Interviewer: The target is a transcriptional regulator, or possibly one domain of it.

Target sequence: MIPTIRIIPRDVVAEKLAIAPAVLIRYEDRGLVHAVREGDVEGYSPTEVRRIWTILSFQRDLGINLAGVETILKLRDQMAQVHRRLDSFTRELRDLIERDSGSDFDSGSDVETDA

Starting nanobody sequence: QVQLVESGGGLVQAGDSLRLSCAASGRTFSTYIMGWFRQALGKEREFVAVIGASGRSTYYTDSVKGRFTISRDNAKNTVYLQMNSLKPEDTAVYYCARIDLDGNEGFVDSEIYYYWGQGTQVTVSS

A model of the two together, with the target as the first chain:
């Protein structure tokens, strides 16, 4: 069985999004997206195409330059990390409350850690 | 201001190879996307190849894929076009270009500015 990697060629992406191919090269140079090569074809996974579309939406719909988009994506990642740590803390706190009430019957032997 | 000087053109026969060079003046060569374009007699200038600032990302027009290779040497401020398996339809004046996307600020729908060299003639006889 040959693994199926669905790569959308760079020129197809540029055409569908109505952008010059040089714009995609700039996104790659800035490390915002990652091109994949398979045989003679160089292009993007569907996940990367969605990332390109997100970047383009910020630029076209909100008028944000590329440096601003980089900053927004960085902040979004930081906010996601904060949410993840808050969720982890909330679970630990709930586990402590349930242990005091004597209802911790599904914890088995595991203890969650924030490593 | 940037100045671009192409060299390496000439008269060759079908199937031959040529290597074009483009020497760029000015600072910050390594931050710009570079490209090669060509213009055959009586035709509009057309895209051939583009290379990202780091040299890792390249893109080619369909008619030259597999035959032409764009590369750059940022230490020498130079862009190259290796042209293999040349055909008569490759006959054109070849131009090196610096491609500025909104002064490198990255507005996607802004004007694209091209800084052109003077061109070098490539003629491929059958």
């Amino acid at each position: 069985m040959i693994p199926t990697i669905r790569i959308i060629p760079r020129d197809v992406v540029a055409e569908k999004l109505a952008i010059a191919p040089a714009v995609l090269i700039r996104y790659e140079d800035r490390g915002l997206v990652h091109a994949v090569r398979e045989g003679d074809v160089e292009g993007y996974s569907p996940t990367e195409v969605r990332r390109i579309w997100t970047i383009l939406s910020f630029q076209r719909d909100l008028g944000i330059n590329l440096a601003g988009v980089e900053t927004i994506l960085k902040l979004r990642d930081q906010m996601a990390q904060v949410h993840r740590r808050l969720d982890s803390f909330t679970r630990e706190l709930r586990d402590l409350i349930e242990r005091d009430s004597g209802s911790d019957f599904d914890s088995g032997s595991d203890v969650e850690t924030d490593a | 201001q940037v100045q671009l000087v192409e060299s390496g053109g000439g008269l060759v026969q079908a199937g031959d190879s040529l290597r074009l060079s483009c020497a760029a003046s000015g600072r910050t060569f390594s931050t710009y996307i570079m490209g090669w374009f060509r213009q055959a007699l009586g035709k509009e200038r057309e895209f051939v190849a583009v290379i990202g600032a780091s040299g890792r990302s390249t893109y080619y027009t369909d008619s030259v894929k597999g035959r032409f290779t764009i590369s750059r040497d940022n230490a020498k401020n130079t862009v190259y076009l290796q042209m293999n398996s040349l055909k008569p339809e490759d006959t054109a004046v070849y131009y090196c270009a610096r491609i500025d996307l909104d002064g490198n600020e990255g507005f996607v729908d802004s004007e694209i500015y091209y800084y052109w060299g003077q061109g070098t003639q490539v003629t491929v006889s059958s």

Where does the nanobody sit?

Designer: On a mostly helical surface around target residues A20 to R30, flanked by R10 and Q59. Numbering is sequential along each chain, with no antibody scheme. All structures and binding effects here are a model's presumably reasonable guesses, not measurements.

Interviewer: Does binding survive I to M at binder position 33 intact?

Designer: Yes, and it is predicted to improve. This CDR1 residue keeps its packing against target I25 and R26 and adds A22, plausibly because methionine reaches farther. The pose shifts: binder S54 gains hydrogen bonding to target D29 and binder F107 to the A20 backbone, while binder D109 loses its salt bridge to R60. This becomes the template, the design that subsequent mutations build on.

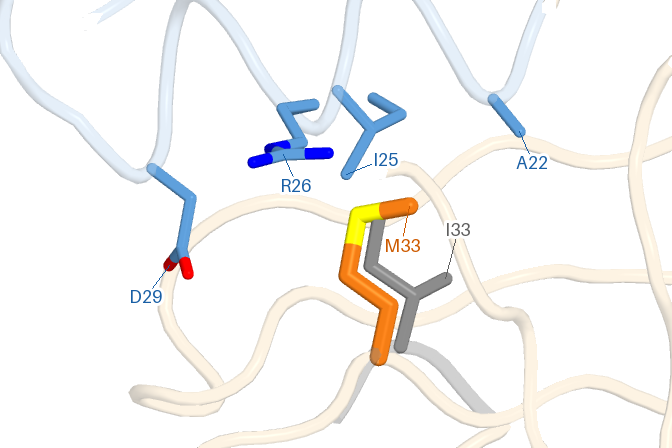
I to M at position 33, with the old side chain gray, the new one orange, and target A22, I25, R26 and D29 blue. Dashes in these pictures mark polar contacts in a single prediction; the text goes by what most predictions agree on, which may be fewer bonds.

Interviewer: Is Y to D at position 59 worth it?

Designer: Probably not; binding is predicted to fall sharply. The CDR2 tyrosine lies against target R10, D11, P21 and I25, and with aspartate the model cannot place the binder reliably. Losing the broad ring may be the cost here.

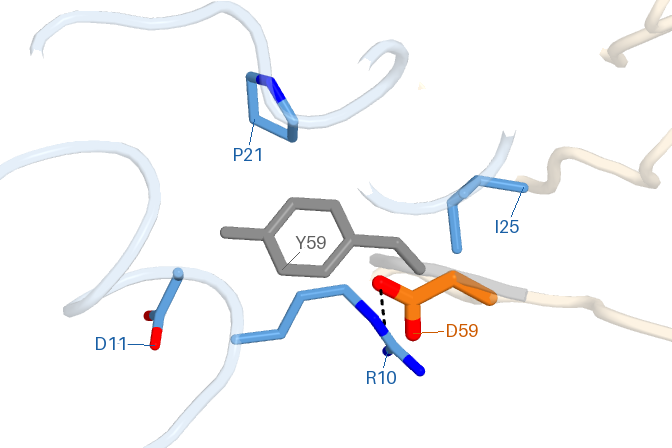
Y to D at position 59, beside target R10, D11, P21 and I25.

Interviewer: Imagine the template with T to Y at 58, L to D at 101 and G to Y at 103. How would affinity compare?

Designer: Lower, by prediction. Position 58 loses its backbone hydrogen bond to target R10. D101 trades contact with target A22 and R26 for a salt bridge to R30, and Y103 leaves Q59 for R30, L66, A67 and E70. The pose moves, and binder F107 loses its hold on target A20, L56 and Q59. The new contacts apparently don't repay these losses, so the template stays.

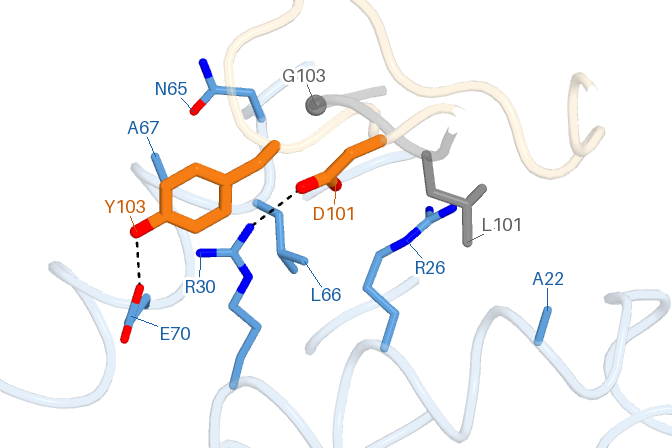
G to Y at 103 and L to D at 101, near target R26, R30, A67 and E70.

Interviewer: Does binding withstand S to Y at 54, S to N at 57 and D to E at 102?

Designer: No, it is predicted to weaken greatly, with no dependable pose. The serines hydrogen-bond to target D29 and E28 respectively, and D102 pairs with R26. Larger residues may not fit these polar contacts, but I can't single one out.

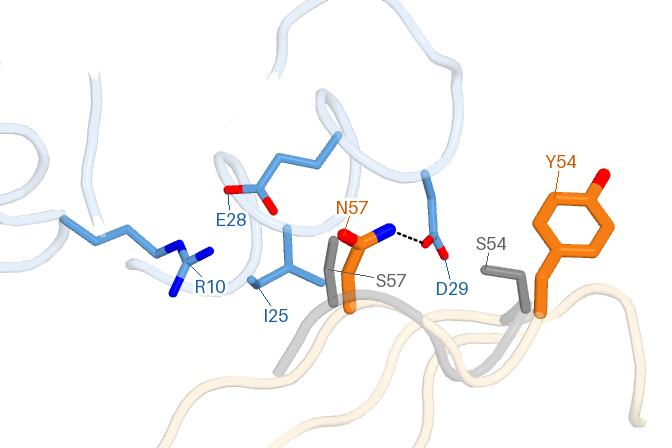
S to N at 57 and S to Y at 54, near target I25, E28 and D29.

Interviewer: What about A to R at 53, G to D at 103 and V to T at 108? Worthwhile?

Designer: Probably, yes. A gain is predicted. R53 keeps the backbone hydrogen bond to target D29 and adds packing and a salt bridge there, despite the nearby positive R30. D103 keeps its backbone bond to target Q59, pairs with R26 and rests against N65. Position 108 only grazes the target either way. Complementary charge is a plausible reason, and the trio enters the template together.

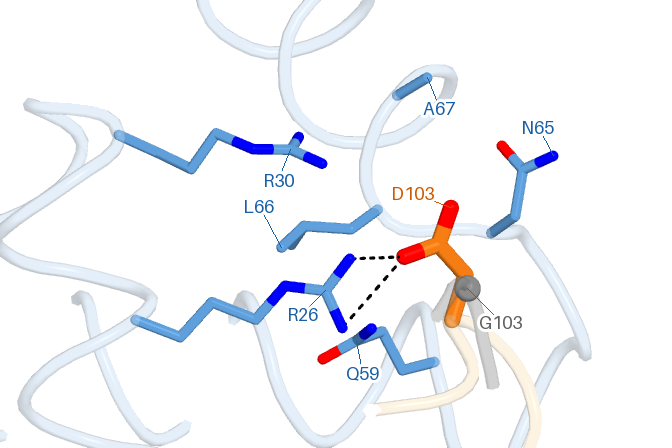
G to D at position 103, near target R26, R30, Q59 and N65.

Interviewer: Suppose we make G to S at 52, Y to D at 59 and L to N at 101. How does affinity compare?

Designer: The expected affinity is far lower, and the pose is unresolved. In the template, G52 skims target I25 and D29, L101 contacts R26, and Y59 covers the patch around P21. With all of them changed, blame is uncertain.

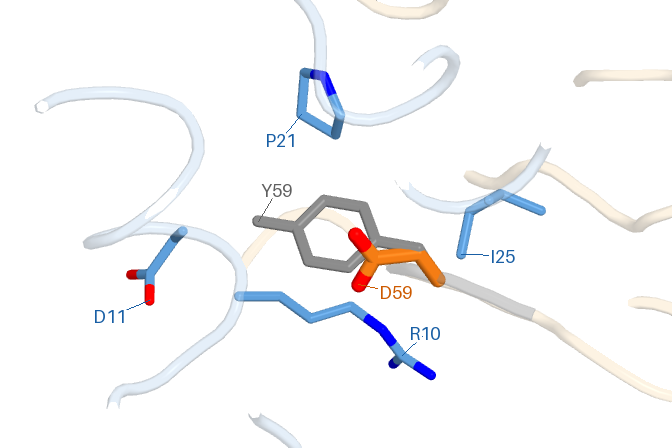
Y to D at 59, overlaid on the earlier pose beside target R10, D11, P21 and I25.

Interviewer: Does binding come through M to I at 33 and R to G at 53 intact?

Designer: No, the prediction is weaker binding. Isoleucine keeps target R26 but loses A22 and I25. Glycine retains only the backbone bond to D29, without the packing or salt bridge. Both losses may contribute, and the template keeps M33 and R53.

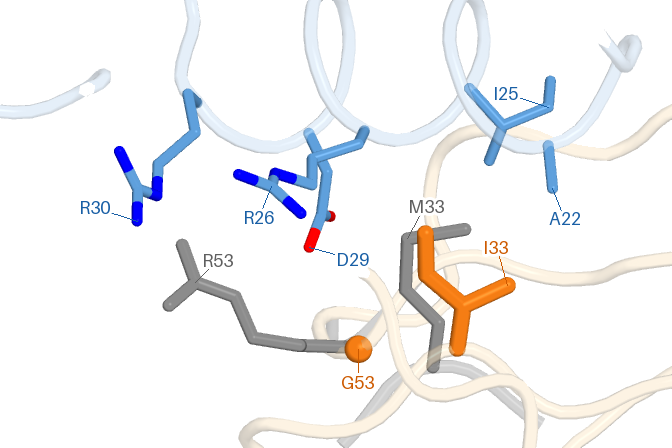
M to I at 33 and R to G at 53, near target A22, I25, R26 and D29.

Interviewer: Would G to S at 52, Y to D at 59 and E to N at 105 pay off?

Designer: Probably not; a steep drop is predicted, without a trustworthy pose. Binder G52 makes little contact and E105 nothing lasting, so suspicion falls on losing the tyrosine's packing.

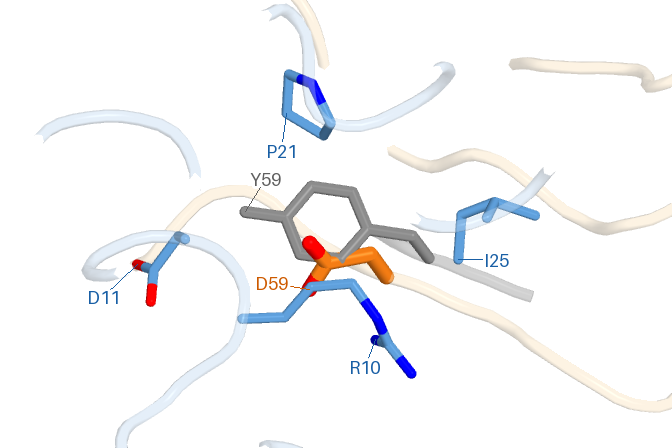
Y to D at position 59, with target R10, D11, P21 and I25.

Interviewer: Picture only E to N at 105. How would affinity compare?

Designer: Roughly unchanged, the model predicts. Neither side chain holds on to the target, which probably explains the tolerance. Binder D103 picks up a salt bridge to target R30, but the template stays.

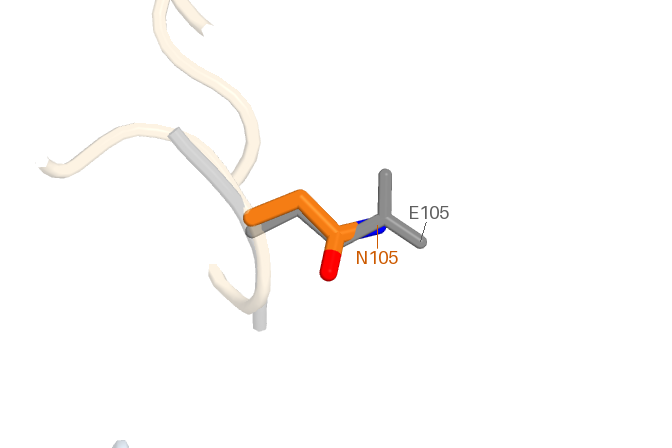
E to N at position 105, with no target residue close enough to draw.

Interviewer: Does this template's binding survive Y to D at 59 alone?

Designer: No, predicted binding weakens severely. The ring that packs against target R10, D11, P21 and I25 is gone, and no reliable pose emerges. This mutation alone could account for the poor results of the combinations containing it on this template.

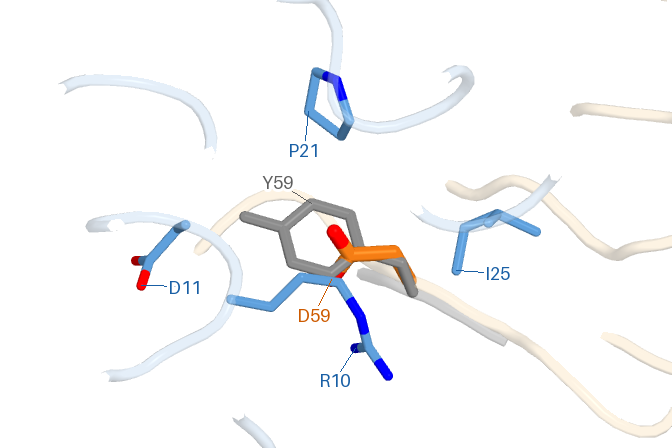
Y to D at position 59, facing target R10, D11, P21 and I25.

Interviewer: Is it worth pairing Y to D at 59 with E to N at 105?

Designer: Probably not; binding is expected to fall heavily, and placement remains uncertain. Position 105, with no stable target contact in the template, evidently doesn't make up for the missing ring.

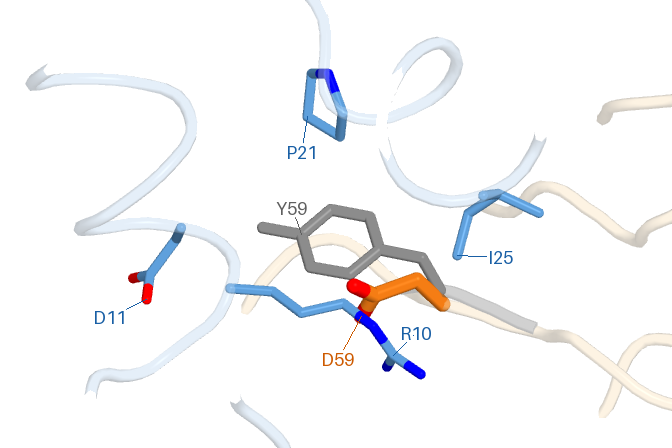
Y to D at 59, superimposed on the earlier pose near target R10, D11, P21 and I25.

Interviewer: Imagine R to M at 53, I to T at 99 and D to T at 103. What happens to affinity?

Designer: It is predicted to be much lower, with no convincing pose. The mutations remove the charges that pair with target D29 and R26, while binder I99 only brushes A22. Losing those salt bridges together is a plausible cause, though not an isolated one.

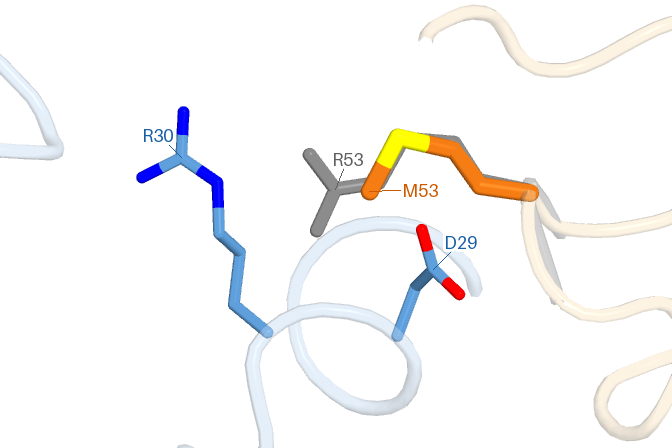
R to M at 53, laid onto the earlier pose beside target D29 and R30.

Interviewer: Does binding survive T to S at 31, Y to D at 59 and Y to K at 113?

Designer: Yes, and the model predicts an improvement. D59 gives up target D11 and P21, still packs against R10 and I25, and forms a salt bridge with R10. Binder F47 now covers P21, while V50 and I99 meet A22. So the tyrosine is replaceable in some settings. Positions 31 and 113 make no steady contact before or after, so the contacts don't explain why this combination succeeds. It becomes the template.

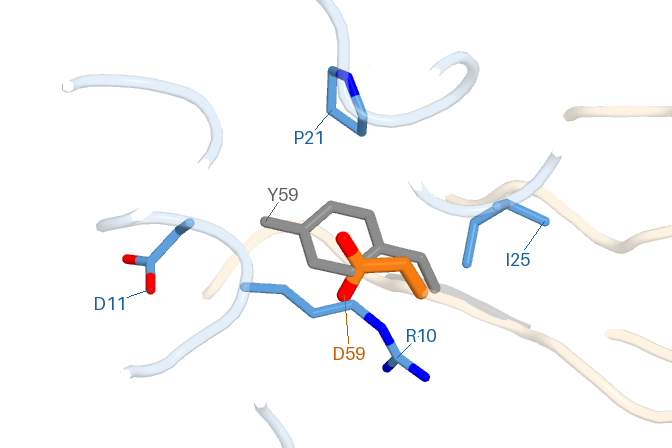
Y to D at position 59, alongside target R10, D11, P21 and I25.

Interviewer: Are R to K at 53, F to W at 107 and Y to H at 114 worth making?

Designer: Not for binding; little change is expected. W107 keeps phenylalanine's contacts with target A20, L56, Q59 and R60 and adds I19 and V23. K53 keeps only the backbone bond to D29, and position 114 loses a glancing touch on A20. Binder K65 also pairs with target D11. Gains and losses may cancel, and the template stays.

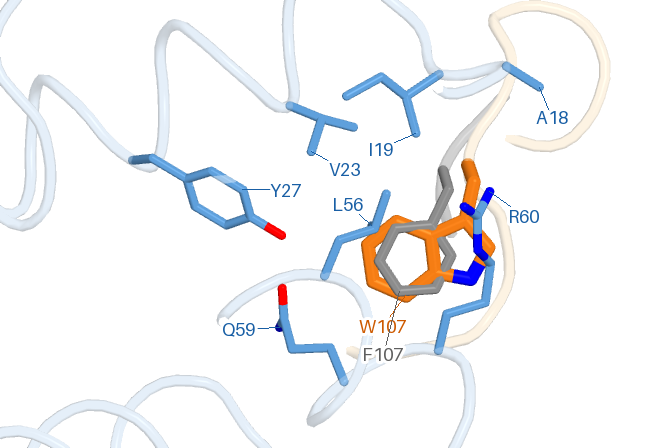
F to W at position 107, among target I19, V23, L56, Q59 and R60.

Interviewer: Consider G to S at 52 with L to N at 101. How would affinity compare?

Designer: Higher, by prediction. S52 packs against target D29, which glycine scarcely reaches. N101 gives up A22 and R26 and just skims R30, while binder D100 takes over backbone hydrogen bonding to R26. Binder I99 loses A22, and D103 its salt bridge to R26. The snugger fit at D29 may help, but neither mutation is isolated. Both are kept.

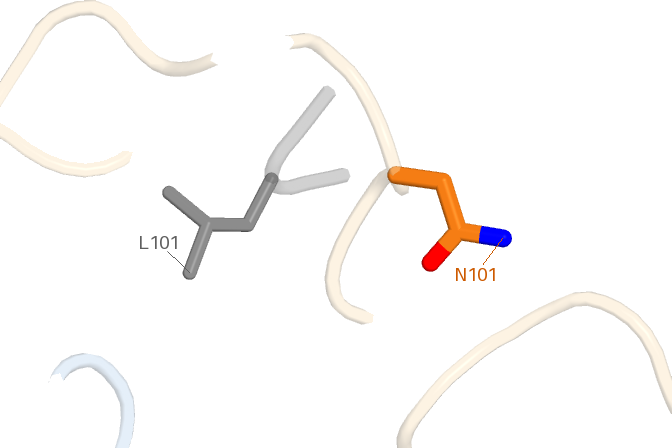
L to N at 101, with the old binder laid onto the new pose and no target residue near enough to draw.

Interviewer: Which design comes out best overall?

Designer: That last one, with a confidently modelled interface and predicted binding far better than the start.

Final sequence: QVQLVESGGGLVQAGDSLRLSCAASGRTFSSYMMGWFRQALGKEREFVAVISRSGRSTDYTDSVKGRFTISRDNAKNTVYLQMNSLKPEDTAVYYCARIDNDDNEGFTDSEIKYYWGQGTQVTVSS

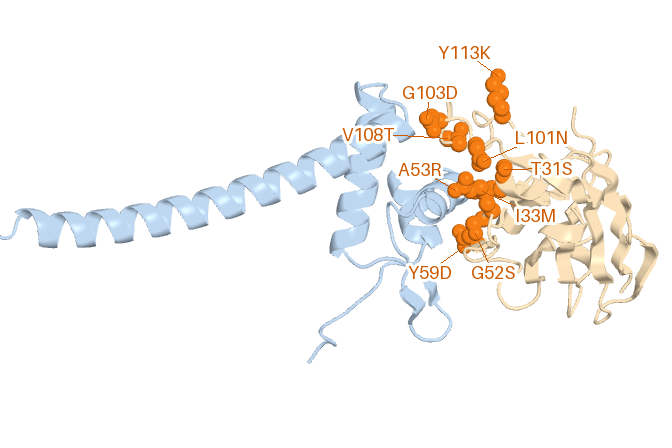
The final complex, with the target pale blue, the binder pale orange, and side chains that differ from the start as orange spheres.

Interviewer: What does this target want from a binder?

Designer: The predictions favor nonpolar cover for target P21, A22 and I25, supplied by binder M33, F47 and V50, and an aromatic residue at 107 against target V23, L56, Q59 and R60. Along the acidic edge, they favor small polar residues at binder 52 and 57 and arginine at 53, meeting target D29 and E28. Backbone hydrogen bonds from binder 58, 100 and 107 hold target R10, R26 and A20.

They disfavor enlarging 54, 57 and 102 together, the combination that pulls F107 off its patch, and stripping the charges from 53 and 103 alongside threonine at 99. Aspartate at 59 is favored only in designs that also carry S31 and K113; otherwise, keep the tyrosine.